# Designing a minibinder against bacterial dihydropteroate synthase

Target sequence: MITIEQIESPKIMGIINLTPDSFYEKSRCTTDEQFCRRYEQMLADGVDIIDIGACSTRPGSKPVSKEEEWELLKPALKRVLRDYPASEISIDTFRSSIVELAYDFVGDFIVNDISAGEDDPGMLPMVAKLELPYIAMHKRGTPETMQTLCQYDNVTEDVRSYFLDFVKRANDLGINQLILDPGFGFAKTIEQNYELFCGLERMKIETGKTRKYYPVLVGISRKSMIYRYLGSTPDEVLHASSALHLQALLKGADILRVHDVKEAAEVLKLYEIITKFDV

Starting binder sequence: MSIEQMSLDEIYEYMMKYINKYKEYKESGKSDEDPKDLRNKIDAMLDYIGYFGKDDGLLDLQNDLVKRFNAVL

Here is the predicted structure of the unmutated complex.
């Protein structure tokens, strides 16, 4: 089990998204075979935490039910228990019922909830009950509406104020294992993303516990703040993403959520050696 | 319906509506919304598609849509 006290040095979080079907896949490898290939590649590349989420790819289907989400997650979690018992996972879900089912099945994991409990009023009580580490992300609105909600006086201070309020509410519920995600690309313009990035140290919020600050998670890999600014594409900005990852680490990022684990792990190794001698 | 609940074809059709709307603006000079806001919305939705991670289909779709959008910028 990972706790925020065990995040003593920066960590790499890789991403696996579970899909039952895909029109864009030429190979008809089994879902289980694809999962294991991706998982093992990330482990070989030096990942610390693997973030697992499920989505529907069925044409014209209704929103994925909690039962459908669980049917996608359960086989993957079973494989993690059997073949990768020492690895750390987070589960990307907004549903407290999925957190409960997953906890009963695999025990402890990190809950990654981009809605910060706003989409399920049972989420924060469930996290408190199960004493799980919880990632809260700052966002506004939905993917379709969020870019109409980019009105800030000062984006860095407004996101900090959001987290100060969130932390107080979560602590009142007995939730102390918090990880703070500023939500780069969620309800922010490109300029606001860079303002927030430059102000990343303002996301350090005191725990009042042994660990001085709640861990900060940064997800900027392959995003439009990079490729749109450079006039490029997500596939072409690996080197630029790596440069910003080093800057994020120097600004106090504790977790990097990345698509390219090997390159991020290399950046982290360089960060560790260059900061070893910065006394 | 949330993007994470759409099929890849549904995501393609959904995003191409917005990209084609921007293309019409570039060709006509007319838009019923601020073109900067439309561009920012398209990029944010493309970032959201990428948020779901390293699904070969989703990342390939994201790259294809970004290339199509770049072609009209």
């Amino acid at each position: 089990m990972i706790t925020i006290e065990q995040i003593e040095s920066p960590k790499i979080m890789g991403i696996i998204n579970l899909t039952p079907d895909s029109f864009y896949e030429k190979s008809r490898c089994t879902t289980d075979e694809q999962f294991c290939r991706r998982y093992e590649q990330m482990l070989a590349d030096g990942v610390d935490i693997i973030d697992i989420g499920a989505c529907s790819t069925r044409p014209g289907s209704k929103p994925v039910s909690k039962e459908e989400e669980w049917e996608l997650l359960k086989p993957a979690l079973k494989r993690v228990l059997r073949d990768y018992p020492a690895s750390e996972i987070s589960i990307d879900t907004f549903r407290s019922s999925i957190v409960e089912l997953a906890y009963d099945f695999v025990g402890d994991f990190i809950v990654n909830d981009i809605s910060a409990g706003e989409d399920d009023p049972g989420m924060l009580p469930m996290v408190a009950k199960l004493e799980l580490p919880y990632i809260a992300m700052h966002k506004r609105g939905t993917p379709e509406t969020m870019q109409t909600l980019c009105q800030y006086d000062n984006v860095t201070e407004d996101v900090r104020s959001y987290f100060l309020d969130f932390v107080k509410r979560a602590n009142d519920l007995g939730i102390n294992q918090l990880i703070l995600d500023p939500g780069f690309g969620f309800a922010k313009t490109i300029e606001q993303n860079y303002e927030l990035f430059c102000g990343l140290e303002r996301m350090k919020i005191e725990t009042g516990k042994t660990r001085k600050y709640y861990p900060v998670l940064v997800g900027i890999s392959r995003k439009s703040m990079i490729y749109r600014y450079l006039g490029s594409t997500p596939d072409e900005v690996l080197h630029a993403s790596s440069a910003l990852h080093l800057q994020a680490l120097l600004k106090g990022a504790d977790i990097l959520r990345v698509h390219d684990v090997k390159e991020a792990a290399e950046v982290l190794k360089l960060y560790e050696i260059i900061t070893k001698f910065d006394v | 319906m949330s993007i994470e609940q759409m099929s890849l074809d549904e995501i393609y059709e959904y995003m191409m509506k917005y990209i084609n709307k921007y293309k019409e603006y570039k060709e006509s000079g007319k838009s019923d919304e601020d073109p900067k806001d439309l561009r920012n919305k398209i990029d944010a939705m493309l970032d959201y598609i990428g948020y779901f991670g390293k699904d070969d289909g989703l990342l390939d779709l994201q790259n294809d849509l970004v290339k199509r959008f770049n072609a009209v910028l």

The target is dihydropteroate synthase, an enzyme of bacterial folate synthesis, and the site is built largely from its loops. Helix 2 of the 73-residue binder lies against target Ile114, Phe186, Ser224 and Arg257, while helix 3 meets the target stretch from Tyr227 to Asp235. The binder's N-terminal loop and helix 1 reach the target loops around Ser22 and Ser61.

All structures and binding effects here are computed, and would take experiments to confirm. Each candidate is compared with the parent sequence, meaning the best design up to that point.

## Candidate 1: L8V

What happens when binder Leu8, in helix 1, is shortened to valine?

Prediction: The modelled interface is essentially unchanged. Leucine rests against target Ser22, whereas valine finds no lasting partner, which suggests that this contact contributes little. The parent sequence is kept.

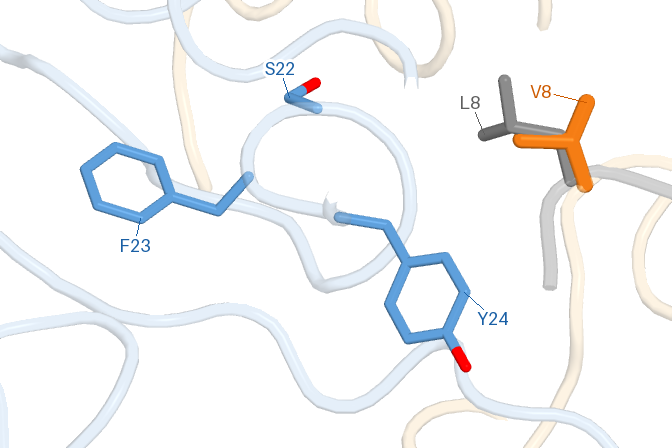
L8V near target Ser22, Phe23 and Tyr24, with the old side chain in gray, the new one in orange and target residues in blue. Only one of the repeated predictions is pictured each time, with dashes for its possible hydrogen bonds; only those that persist from model to model count as bonds in the text.

## Candidate 2: S7H/D47A

How does the binder respond to histidine at loop position 7 and alanine at position 47 of helix 2?

Prediction: The pair is predicted to destabilize the complex and is set aside. Binder Ser7 only grazes the target, but Asp47 lies against target Lys223 and hydrogen-bonds to both the backbone and side chain of Ser224. An alanine side chain cannot make those bonds. Their loss is a plausible cause, although the candidate cannot be placed reliably and neither change is tested alone.

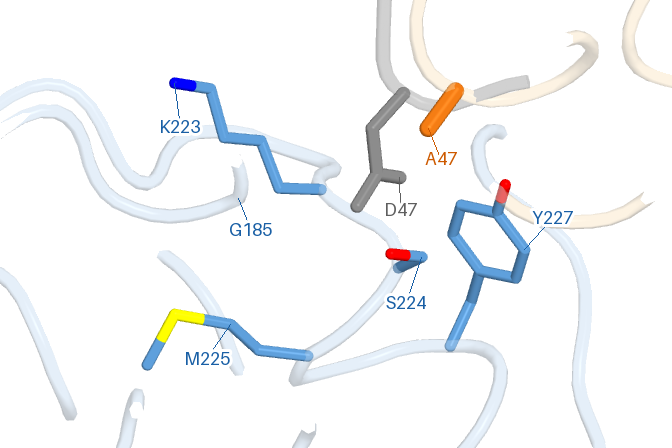
D47A beside target Lys223, Ser224 and Tyr227.

## Candidate 3: F52L/N63D

What follows when binder Phe52 in helix 2 becomes leucine and Asn63 in helix 3 becomes aspartate?

Prediction: The modelled interface improves. Leu52 gives up the phenylalanine's contact with target Asn17. Asp63 keeps a hydrogen bond to the backbone of target Asp235, but loses the one to its side chain and brings like charges together. Nearby, binder Lys54 trades a hydrogen bond to target His259 for contact with Asn17. These contacts do not explain the gain. Both changes enter the parent sequence.

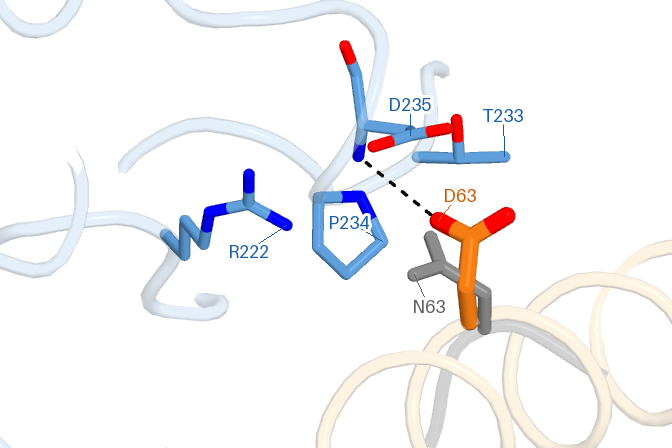
N63D next to target Thr233, Pro234 and Asp235.

## Candidate 4: Y48W/Y51N/V66D

What is the effect of replacing the binder's helix 2 tyrosines, Tyr48 and Tyr51, with tryptophan and asparagine, and Val66 in helix 3 with aspartate?

Prediction: The modelled interface deteriorates sharply, so the parent sequence stands. Both tyrosines normally press against target Ile114 and Phe186, and Val66 sits against target Tyr227, Thr233 and Pro234. No dependable bound structure emerges for the candidate. Enlarging one ring, removing another or putting charge into a largely nonpolar contact could each be responsible.

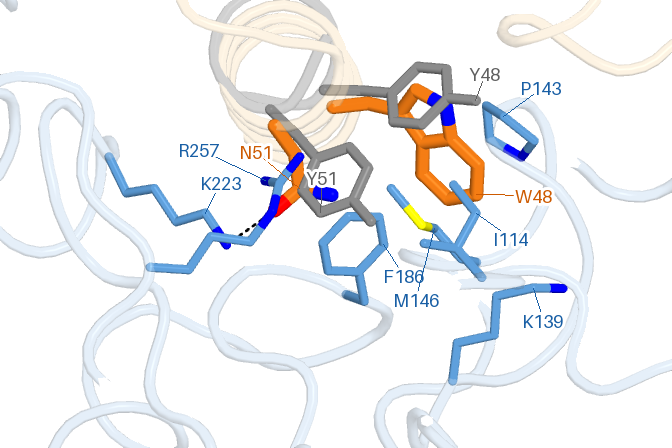
Y51N and Y48W among target Ile114, Pro143, Phe186 and Arg257.

## Candidate 5: D9S/L46F/Y51Q

How does the binder fare with serine at position 9 of helix 1, plus phenylalanine at 46 and glutamine at 51 in helix 2?

Prediction: These changes are expected to destabilize the complex and are dropped. In the parent sequence, Asp9 has no persistent contact and Leu46 only brushes target Tyr227, while Tyr51 fits against target Ile114, Phe186 and Arg257. Glutamine lacks that broad aromatic surface, and Phe46 may add crowding. With the candidate's placement uncertain, the two effects cannot be separated.

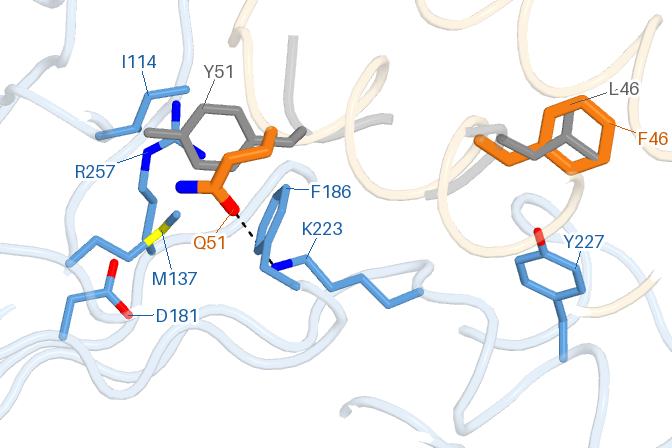
Y51Q and L46F with target Ile114, Phe186, Tyr227 and Arg257.

## Candidate 6: K41W/Y48M

What if binder Lys41 becomes tryptophan and Tyr48 becomes methionine, both in helix 2?

Prediction: The modelled interface deteriorates, and neither change is retained. Where Lys41 touched target Glu144, Trp41 hydrogen-bonds to its backbone, and binder Met45 gains contact with target Pro143. Met48 still reaches target Ile114, Pro143 and Phe186, so the contacts show no obvious loss. A flexible methionine may fill this patch less well than a ring, but Trp41 could also be at fault.

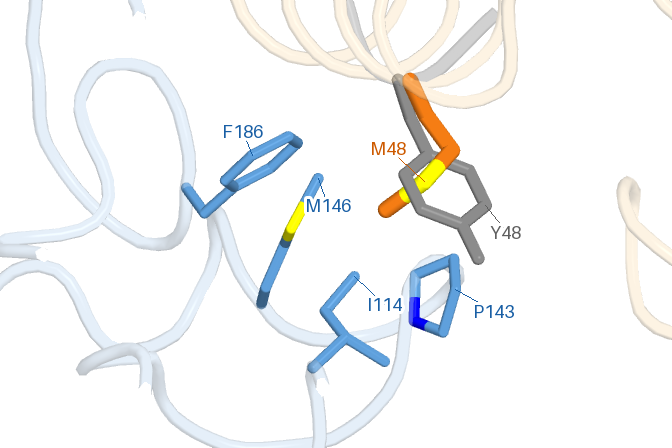
Y48M against target Ile114, Pro143, Met146 and Phe186.

## Candidate 7: Y48E

What does glutamate do in place of binder Tyr48, with nothing else altered?

Prediction: It is predicted to destabilize the complex. Glu48 holds on to target Phe186 but loses Ile114 and Pro143, and a carboxylate is probably a poor match for these nonpolar neighbors. Elsewhere, binder Tyr14 gains a hydrogen bond to target Glu144, and binder Glu4 meets target Phe94 while nearing the like charge of Asp119. Tyr48 stays.

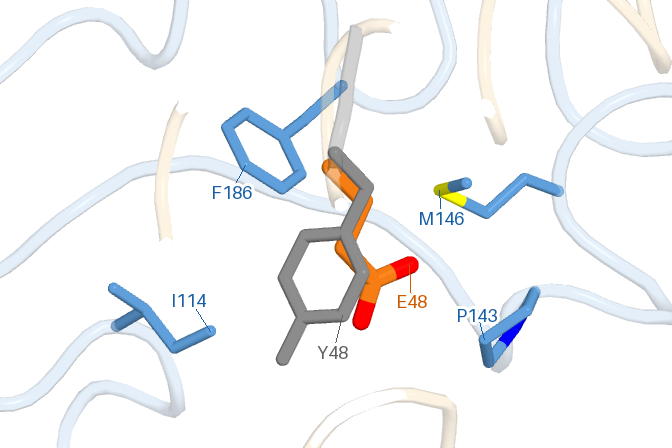
Y48E facing target Ile114, Pro143 and Phe186.

## Candidate 8: L46K

How does lysine compare with leucine at position 46 of the binder's helix 2?

Prediction: The modelled interface deteriorates severely, and leucine is kept. Leu46 makes only glancing contact with target Tyr227, and the candidate has no trustworthy bound arrangement, so direct contacts explain little. One possibility is that leucine supports the packing of the binder's own helices, which a charged side chain would upset.

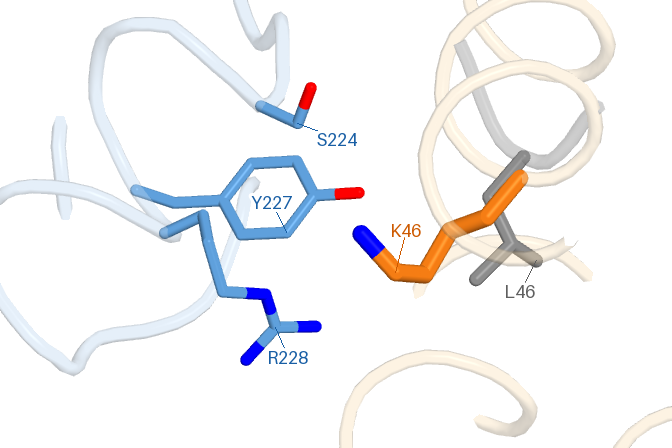
L46K, laid onto the parent sequence's pose, near target Ser224, Tyr227 and Arg228.

## Candidate 9: Y51R

What results from exchanging binder Tyr51 for arginine?

Prediction: Arginine is expected to destabilize the complex and is not adopted. Tyrosine nestles against target Ile114, Phe186 and Arg257, and its backbone hydrogen-bonds to Arg257. The new arrangement is uncertain, but a positive charge seems ill-suited to a spot between hydrophobic residues and another arginine. A need for the ring would also fit the candidates carrying asparagine or glutamine here.

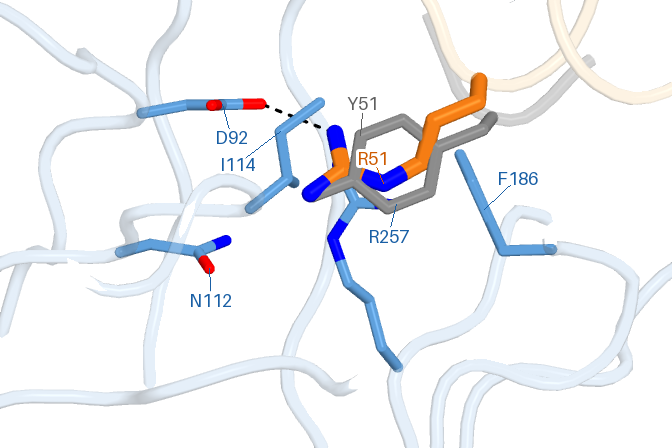
Y51R surrounded by target Asp92, Asn112, Ile114, Phe186 and Arg257.

## Candidate 10: G50H

What happens when binder Gly50, in helix 2, becomes histidine?

Prediction: The modelled interface deteriorates, leaving the parent sequence as it is. The backbone of Gly50 hydrogen-bonds to target His259. An imidazole ring may be too bulky for such a close approach, though the candidate yields no reliable structure to confirm this.

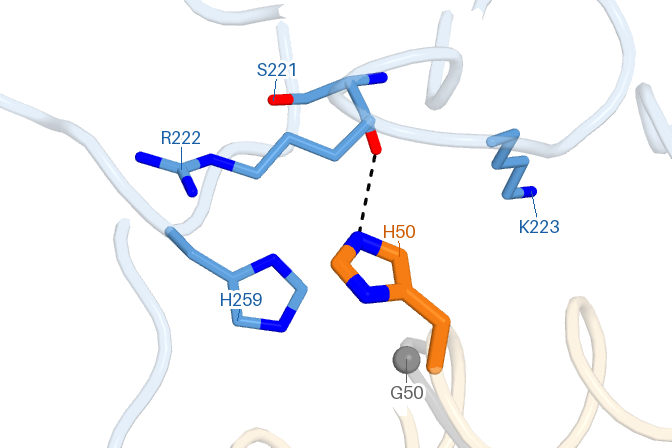
G50H near target Ser221, Arg222, Lys223 and His259.

## Candidate 11: K54G

What is the effect of glycine in place of binder Lys54, in the loop between helices 2 and 3?

Prediction: The change is predicted to stabilize the complex greatly. Lys54 contacts target Asn17 and Cys55 and forms a salt bridge with Asp92, whereas Gly54 hydrogen-bonds through its backbone to target Arg38. Its neighbors gain contacts too: binder Leu52 meets target Cys55, binder Leu58 meets target Asn17, and the backbone of binder Gly53 bonds to target His259. A smaller, more flexible residue may let the whole turn settle, outweighing the lost salt bridge. K54G joins the parent sequence.

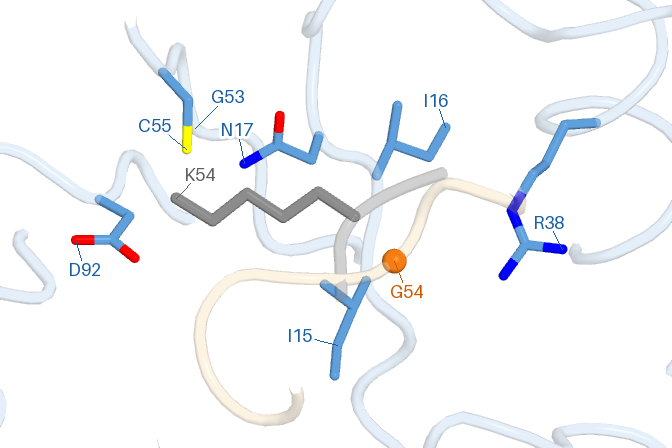
K54G with target Asn17, Arg38, Cys55 and Asp92.

## Candidate 12: G50A

How does the binder respond to alanine at position 50?

Prediction: The modelled interface improves, and G50A is carried forward. The backbone hydrogen bond to target His259 survives. Binder Tyr51 gains a hydrogen bond to target Asp92, and binder Gln62 gains one to the backbone of target Arg222, while binder Asp60 leaves target Tyr24. Alanine favors helices more than glycine does, and its methyl group may fit where histidine's ring would not, although histidine was tried before K54G.

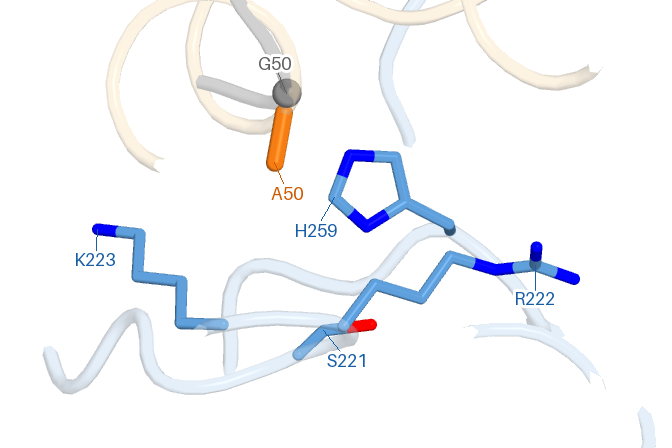
G50A beside target Ser221, Arg222, Lys223 and His259.

## Candidate 13: E10R/N40D/D56I

What follows from one change in each binder helix: arginine at 10, aspartate at 40 and isoleucine at 56?

Prediction: Together they are predicted to destabilize the complex, and none is kept. Glu10 lies on target Pro59 and Gly60 and hydrogen-bonds to the Gly60 backbone, all of which Arg10 forfeits. Position 40 only skims target Gln147 either way, and Ile56 loses the aspartate's faint contact with target Arg37 and Arg38. Binder Glu4 and Lys41 also lose contacts, while Ala44 reaches target Met146. E10R shows the clearest local loss, but its share is not isolated.

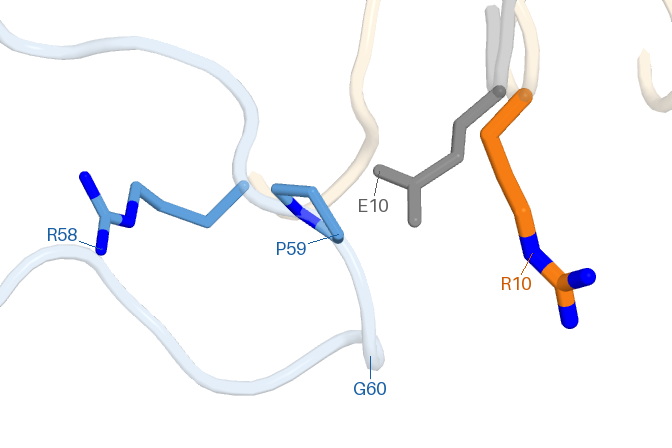
E10R alongside target Arg58, Pro59 and Gly60.

## Candidate 14: G53T/Q62Y

What if the binder's loop residue Gly53 becomes threonine and Gln62 in helix 3 becomes tyrosine?

Prediction: The modelled interface deteriorates markedly, and the pair is discarded. Locally little looks amiss: the Thr53 backbone bonds to target His259, and Tyr62 preserves glutamine's contacts with target Arg222 and Pro234. Along helix 3, however, binder Asp63, Val66 and Phe69 lose interactions with target Asp235, Thr233 and Arg228, respectively. Binder Leu8 and Lys67 gain others. Added bulk at either changed position may shift this helix.

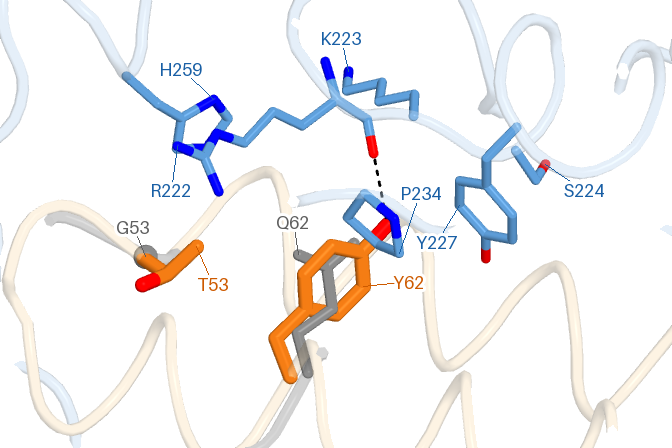
Q62Y and G53T near target Arg222, Pro234 and His259.

## Candidate 15: E4R/K41F/A44N

How does the binder fare with arginine at loop position 4, plus phenylalanine at 41 and asparagine at 44 in helix 2?

Prediction: The combination is expected to stabilize the complex and enters the parent sequence. Arg4 exchanges a backbone hydrogen bond with target Ser56 for a salt bridge to Asp92, which binder Tyr51 no longer contacts. Phe41 keeps lysine's contact with target Glu144 and adds Gln147. Where Ala44 touched target Gln147, Asn44 rests on Met146 and hydrogen-bonds to the backbones of Ala187 and Lys188, a role well suited to an amide. Any of these changes could contribute.

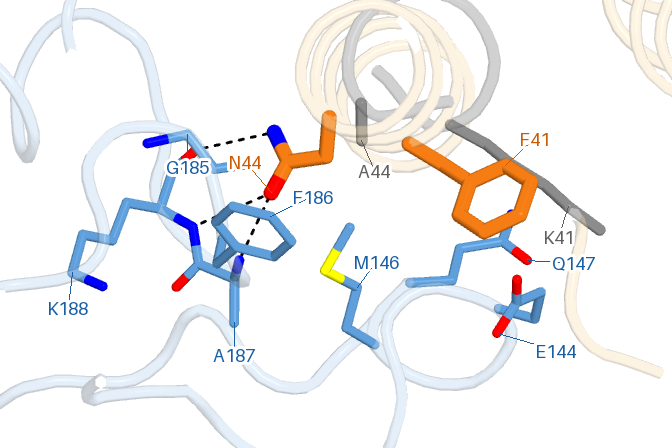
A44N and K41F among target Glu144, Met146, Gln147, Ala187 and Lys188.

## The resulting design: E4R/K41F/A44N/G50A/F52L/K54G/N63D

Candidate 15 is the best overall, with a modelled interface much improved over the starting design's.

Final binder sequence: MSIRQMSLDEIYEYMMKYINKYKEYKESGKSDEDPKDLRNFIDNMLDYIAYLGGDDGLLDLQDDLVKRFNAVL

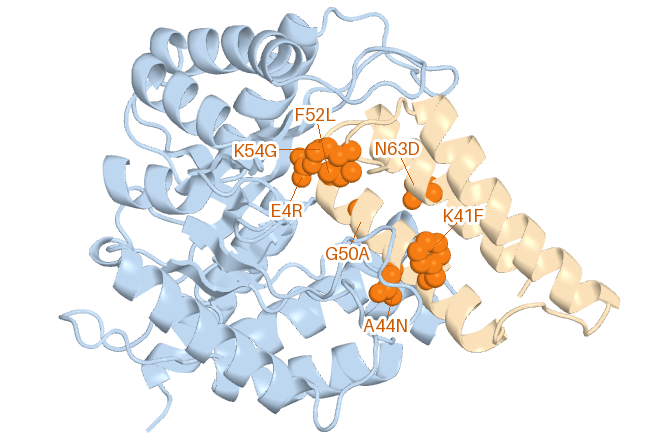
The whole final complex, with the target in pale blue, the binder in pale orange and side chains that differ from the start as orange spheres.

## What this target wants from a binder

The predictions favor an interface centered on binder helix 2. Aromatic Tyr48 and Tyr51 cover target Ile114 and Phe186, while acidic Asp43 and Asp47 engage target Arg228 and Ser224. Helix 3 adds nonpolar packing through Val66 and hydrogen bonds through Gln62 and Asn70.

Around the end of helix 2, small binder residues are preferred: alanine at 50 and especially glycine at 54. Arg4, Phe41 and Asn44 are favored as a group, as are Leu52 and Asp63.

The predictions argue against lysine at binder position 46, glutamate at 48, arginine at 51 and histidine at 50, which suggests keeping charge off the hydrophobic positions and bulk away from the close backbone approach. More tentatively, because the evidence comes from combined changes, they favor leaving binder Glu10, Asp47, Gly53, Gln62 and Val66 in place.